Client: What surface of the target does this nanobody cover?

Consultant: The target is a bacterial rhodanese-related sulfurtransferase, and the surface in question is a patch of strands and loops that mixes aromatic, polar and charged side chains. The structures and binding effects we discuss may be plausible, but all are computed rather than measured.

Client: Here is the target sequence: MSNLLTSLQNWYKSKCDGVWEHSYGIEIDTLDNPGWRVSLSGENNKKNINIFLERSDKNWVSIKADSNEFVAYGGIDNLDEMLHHALIWIKNEKIVLDD

And here is the starting nanobody: EVQLVESGGGVVQPGGSLRLSCAASGFTFSYYYMYWYRQAAGIERELIASINSGGSTEYVDSVKGRFTISRDNSENTMYLQMNSLRAEDTGLYYCARALVTPRGSHVPPPGIEIYWGQGTLVTVSS

Structure prediction before any mutation:
């Protein structure tokens, strides 16, 4: 596995220019009905993602991204998966919906 | 499959009471915040009450003090006790589960998936 944390760090580093980071960035939060929220903002011309997979109450993702912003929610078990999709979005790779 | 089935609606005089129930299946009920929404004719659905998994509740001002939301996690059931009913309370009442609730807020994020029951009709008429 490439190090997901290092890859996200490198992305953030590449975006910082003294202006961008005052409005945009990355957030990783926990949810009250448990799970995770991951958001990345401040991009352009990225491919859309629309994934909703509900495998169980601990194992689900709802990932929506447009050309500028990535927002994912997921279950307790899904942080690594959500970060992987964020990295695909950063790299402008196409995601096929699998419902 | 997530299923929500409301019951307990009916016709009642102003000042009367009704108790609505929502039977839930297809998910781990105790994980999720649960909601009651209502819809009067010609109006969008309105969130009126919410309850988190631990029993903490929130209400819109128009029902506060008159309606009480509750849940029984062992029976996978949510309730709405409606007292002092008014004509403006007439409408379809929906049980709902949102996919997520952000920490510190009972209100579902805009655009998040919401699972709905079919609704139960409450008519308050003199």

Numbering runs sequentially along each chain, with no antibody scheme. The first mutation is G104D, in the binder's CDR3. The starting design has no reliable placement on the target, so Gly104 has no known partner. Does this variant weaken or strengthen the association?

Consultant: It is predicted to do neither. Asp104 finds no lasting contact with the target, so the added charge probably has nothing to work with. The starting design remains our baseline.

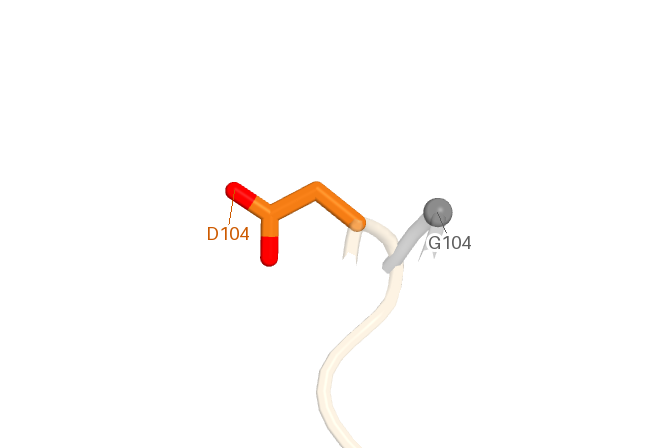
Close-up of G104D, with no target residue near enough to draw; in the close-ups, old side chains are gray, new ones orange and target residues blue. Dashes in these pictures mark polar contacts in a single prediction; the text goes by what most predictions agree on, which may be fewer bonds.

Client: Ser56, in the binder's CDR2, likewise has no contacts to go on. Would you expect S56N to help this binder engage the target?

Consultant: No, predicted engagement seems unaffected. Exchanging one small polar side chain for another leaves the binder without a convincing docked position, and the baseline stays.

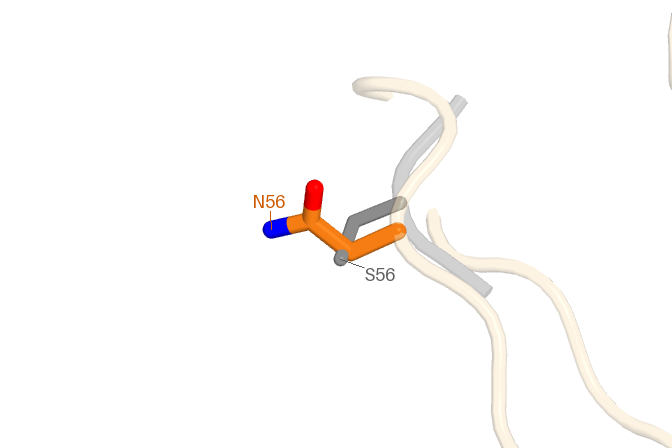
Close-up of S56N, with no target residue close enough to show.

Client: Back in CDR3, T101Q replaces a threonine that has no assigned partner either. My supervisor wants to know: is this version a better binder than the baseline?

Consultant: Yes, it is predicted to be far better. The binder now takes up a definite position. Its Gln101 lies against the target's Asp32 and Asn33, with a backbone-to-backbone hydrogen bond to Asp32 and a backbone hydrogen bond to Asn33. Threonine branches right beside the main chain and glutamine does not, which may let CDR3 settle against this target loop. T101Q is carried forward.

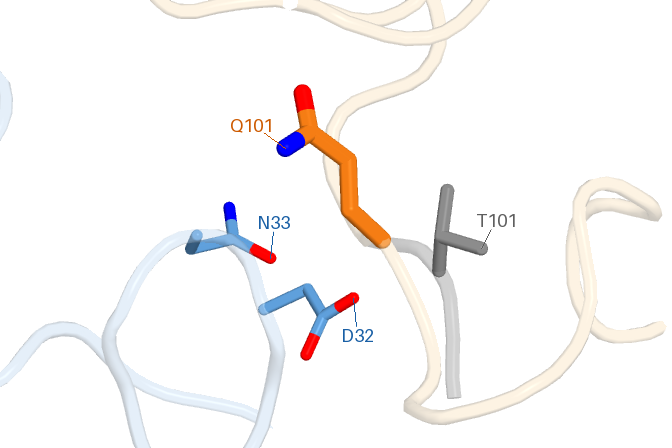
Close-up of T101Q with the target's Asp32 and Asn33.

Client: The binder's Ile112, in CDR3, rests against the target's Tyr73. Is I112T something I'd regret ordering, binding-wise?

Consultant: No, it improves predicted binding. Thr112 rests on the same ring, so the contacts don't explain the gain. I112T joins the baseline.

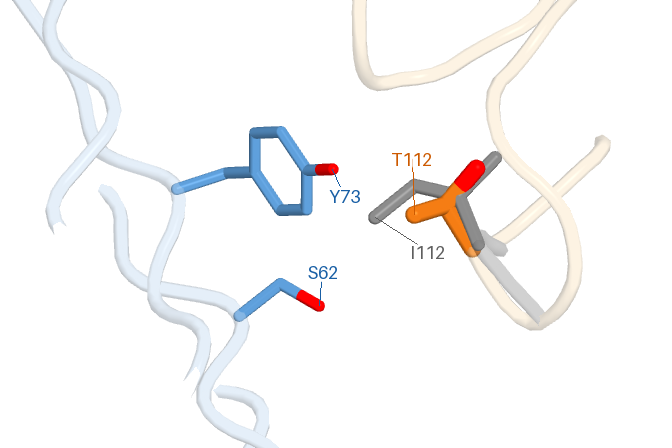
Close-up of I112T with the target's Ser62 and Tyr73.

Client: Leu99, in the binder's CDR3, sits against the target's Phe52 and Trp60 and makes a backbone hydrogen bond to its Asn33. Tell me plainly whether L99V helps or harms binding.

Consultant: It helps, by prediction. Val99 keeps the hydrogen bond and both aromatic partners. A shorter hydrophobic side chain may fit more comfortably against those rings while still covering them. The baseline now carries T101Q+I112T+L99V.

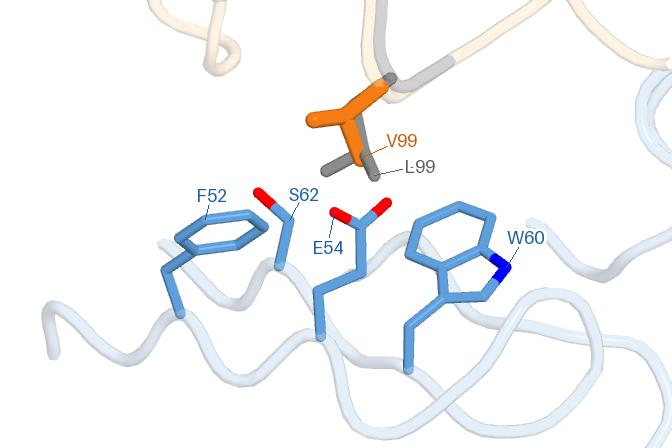
Close-up of L99V with the target's Phe52, Glu54, Trp60 and Ser62.

Client: The binder's Tyr115, at the end of CDR3, contacts the target's Phe52 and Glu54 and hydrogen bonds to that glutamate. Does Y115R weaken or strengthen the association?

Consultant: It weakens the modelled association. Arginine might seem a natural partner for an acid, but Arg115 only grazes Glu54. Losing the ring's packing and its hydrogen bond is the likely cost, so Tyr115 stays.

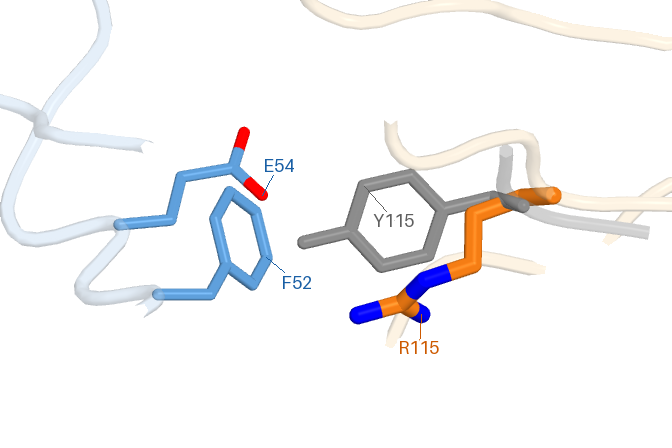
Close-up of Y115R with the target's Phe52 and Glu54.

Client: Glu113 in CDR3 leans on the target's Phe52, hydrogen bonds to its Ser62 and forms a salt bridge with its Lys64. Would you expect E113L to help engagement?

Consultant: No, it is expected to hinder it. Leu113 still meets Phe52 but cannot make either polar interaction. Elsewhere, the binder's Gly111 gains a backbone hydrogen bond to Lys64, while its Tyr115 loses touch with Phe52. The new bond apparently cannot make up for these losses, and we keep Glu113.

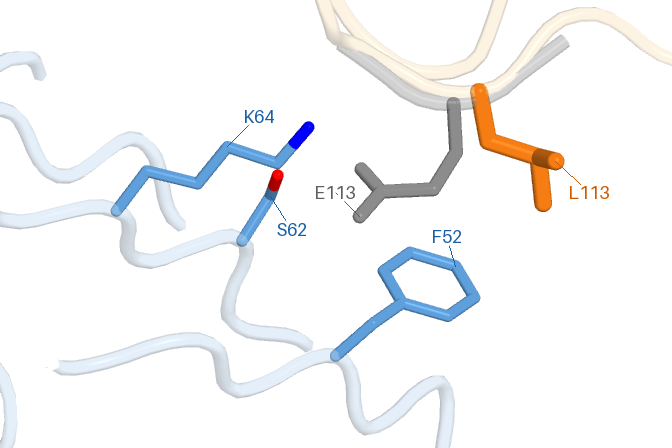
Close-up of E113L with the target's Phe52, Ser62 and Lys64.

Client: V99Y revisits the CDR3 valine that touches the target's Phe52 and Trp60 and has the backbone bond to Asn33. Is this design a better binder than the baseline?

Consultant: No, it is predicted to be far poorer, and it no longer has a dependable placement on the target. With valine ahead of leucine and tyrosine far behind, I infer that room is limited here, however attractive a ring among rings may sound. Val99 stays.

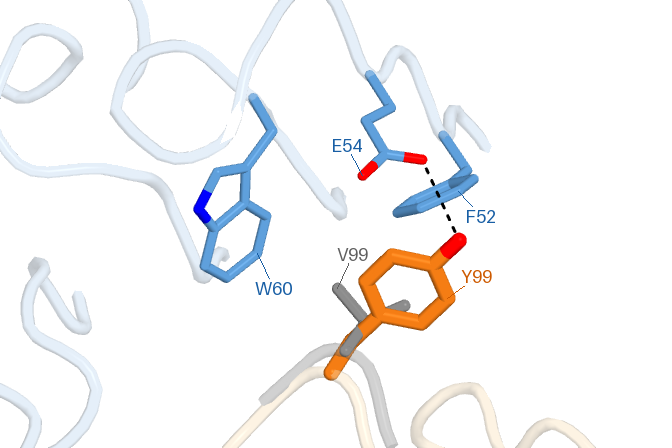
Close-up of V99Y with the target's Phe52, Glu54 and Trp60.

Client: In CDR1, the binder's Tyr31 lies against the target's Asp57. Would I regret ordering Y31H?

Consultant: Not really; predicted binding is about the same. His31 hydrogen bonds to Asp57, perhaps an even trade for the tyrosine's packing. The mutation is not carried forward.

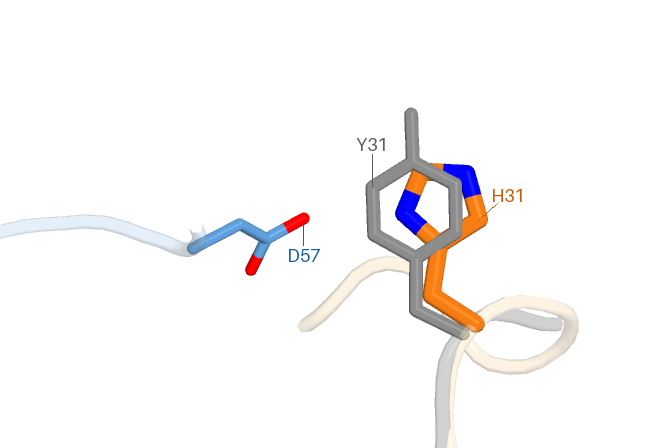
Close-up of Y31H with the target's Asp57.

Client: T112I puts isoleucine back in CDR3, where Thr112 touches the target's Tyr73. Plainly, does that help or harm?

Consultant: It harms computed binding, in agreement with the earlier comparison. Ile112 also touches Tyr73, so the contacts again leave the difference unexplained. The baseline keeps threonine.

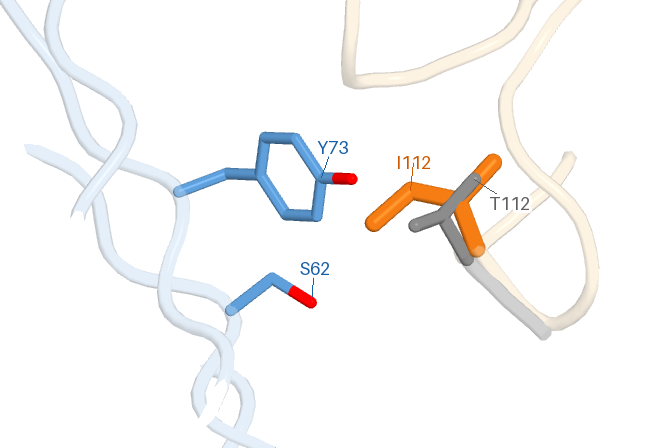
Close-up of T112I with the target's Ser62 and Tyr73.

Client: Its CDR3 neighbor, Gly111, only brushes the target's Lys64. Does G111E weaken or strengthen the association?

Consultant: It greatly weakens the predicted association. The variant cannot be placed with confidence, so there is no evidence of a salt bridge to the lysine. Glycine may permit a backbone turn or a close approach that glutamate cannot, which would make it important despite so little contact. Gly111 stays.

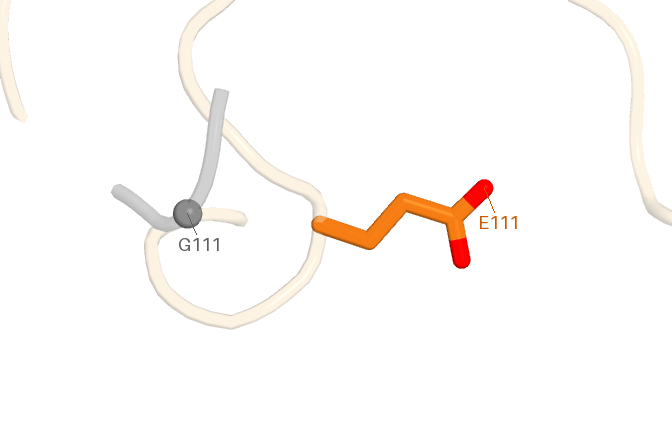
Close-up of G111E laid onto the earlier design's pose, with no target residue near enough to draw.

Client: Back to Tyr31 in CDR1, resting on the target's Asp57. Would you expect Y31K to help the binder engage?

Consultant: No, modelled engagement seems unaffected, although Lys31 forms a salt bridge with Asp57. Charged groups give up favorable contacts with water when they pair, which may cancel the benefit. Tyrosine, histidine and lysine all seem to serve about equally, and the baseline keeps tyrosine.

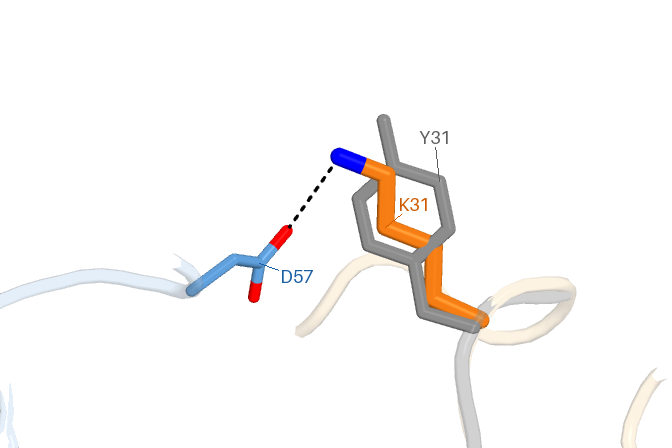
Close-up of Y31K with the target's Asp57.

Client: Tyr33, also in CDR1, both presses against the target's Asp32 and hydrogen bonds to it. Is the Y33F version a better binder than the baseline?

Consultant: No, they are predicted to be on par. Phe33 keeps the packing and loses the hydrogen bond, which suggests that the hydroxyl adds little overall. The baseline is unchanged.

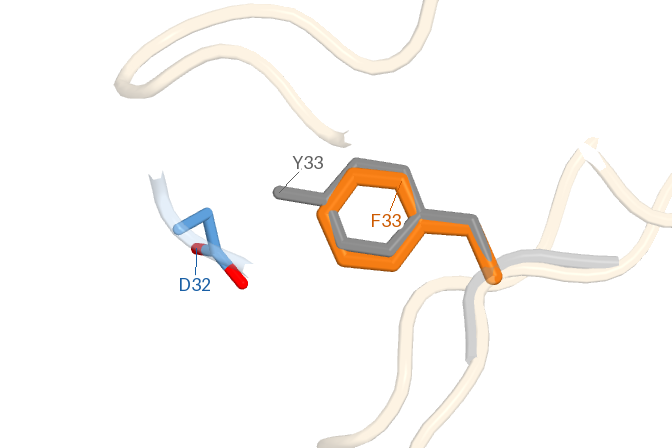
Close-up of Y33F with the target's Asp32.

Client: Arg97, at the start of the binder's CDR3, forms a salt bridge with the target's Glu54. Is R97G an order I'd regret?

Consultant: Probably; predicted binding gets far worse, and the binder loses its well-defined position. Glycine removes the salt bridge and may also loosen the base of the loop. This design cannot separate those effects. We retain Arg97.

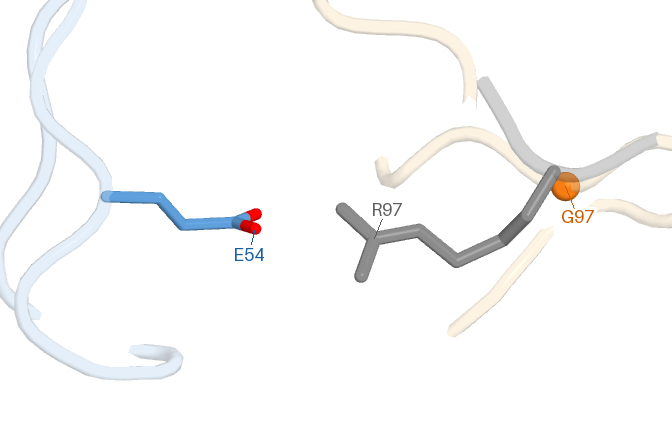
Close-up of R97G laid onto the earlier design's pose, with the target's Glu54.

Client: Y115K replaces the CDR3 tyrosine that lies on the target's Phe52 and Glu54 and hydrogen bonds to the latter. Tell me plainly whether it helps or harms.

Consultant: It harms predicted binding. Lys115 holds no consistent contact with the target. Since arginine also falls short, a positive charge seems a poor substitute for a ring that can meet Phe52 while offering a hydroxyl to Glu54. Tyr115 remains.

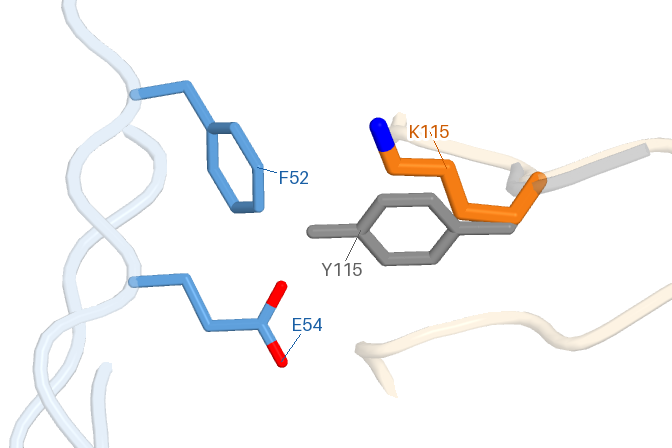
Close-up of Y115K with the target's Phe52 and Glu54.

Client: T112F puts a ring in CDR3 where the threonine meets the target's Tyr73. Does it weaken or strengthen the association?

Consultant: It does neither, as computed. Phe112 spreads across the target's Ser62, Lys64, Val71 and Tyr73, yet the broader contact brings no clear gain. Because phenylalanine matches threonine while isoleucine trails, neither size nor polarity alone explains this position. Thr112 stays.

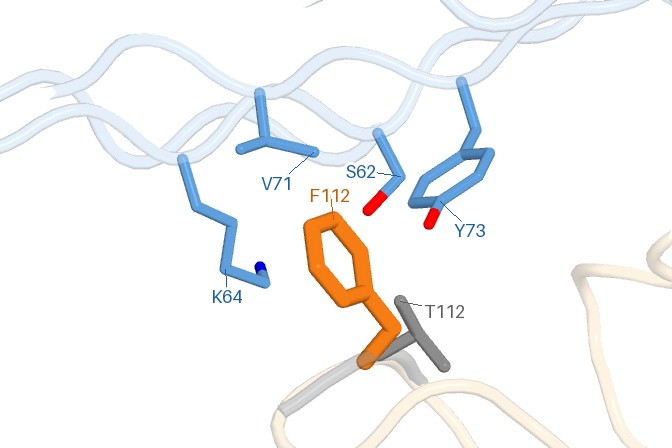
Close-up of T112F with the target's Ser62, Lys64, Val71 and Tyr73.

Client: Pro102 in CDR3 makes only glancing contact with the target's Leu31 and Asp32. Would you expect P102H to help engagement?

Consultant: No, it is predicted to hinder it. His102 merely skims the target's Leu31, Asp32, Arg37 and Tyr73, and the binder's Arg103 loses its packing against Leu31. Proline's rigidity may hold the loop in a shape that positions that neighbor. Pro102 is kept.

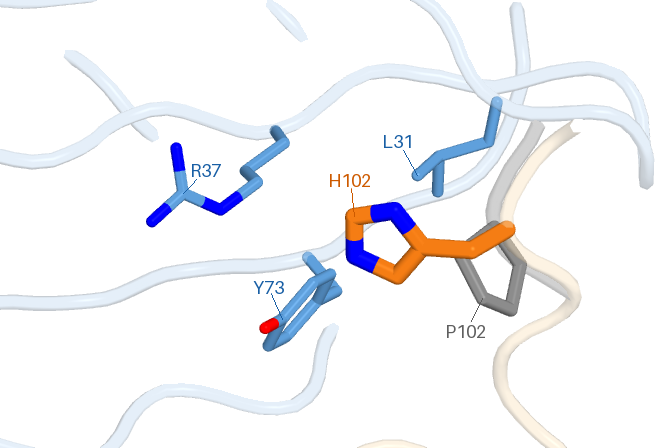
Close-up of P102H with the target's Leu31, Arg37 and Tyr73.

Client: Which design comes out best overall?

Consultant: The one carrying L99V+T101Q+I112T. It is predicted to bind far better than the start, with a confidently modelled interface. Its sequence is: EVQLVESGGGVVQPGGSLRLSCAASGFTFSYYYMYWYRQAAGIERELIASINSGGSTEYVDSVKGRFTISRDNSENTMYLQMNSLRAEDTGLYYCARAVVQPRGSHVPPPGTEIYWGQGTLVTVSS

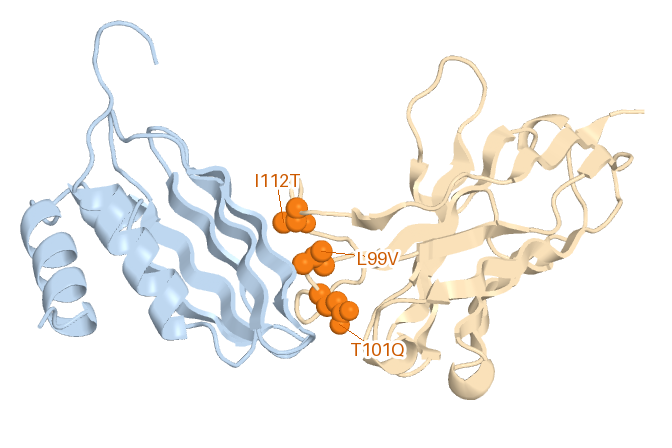
The whole final complex, with the target in pale blue, the binder in pale orange and the side chains that differ from the start as orange spheres.

Client: So what does this target want from a binder?

Consultant: The predictions favor an interface carried mainly by CDR3. Glutamine at binder position 101 sits along the target's Asp32 and Asn33, with backbone hydrogen bonds. A compact hydrophobic valine at 99 suits the target's Phe52 and Trp60, and threonine or phenylalanine at 112 suits its Tyr73 better than isoleucine does. Around these, the predictions favor the binder's Arg97 paired with the target's Glu54, its Glu113 with the target's Ser62 and Lys64, and its Tyr115 across Phe52 and Glu54.

The binder's Val100, Arg103 and Pro109 also touch the target, and its Thr28 and Tyr32 hydrogen bond to the target's Asp57, but no mutation here tests them. CDR1 looks tolerant where it is varied, accepting histidine or lysine at 31 and phenylalanine at 33.

The predictions argue against a bulky ring at binder position 99, a positive charge replacing Tyr115, and removing the charges at 97 or 113. They also favor keeping Gly111 and Pro102, which hardly touch the target but probably shape the loop that does.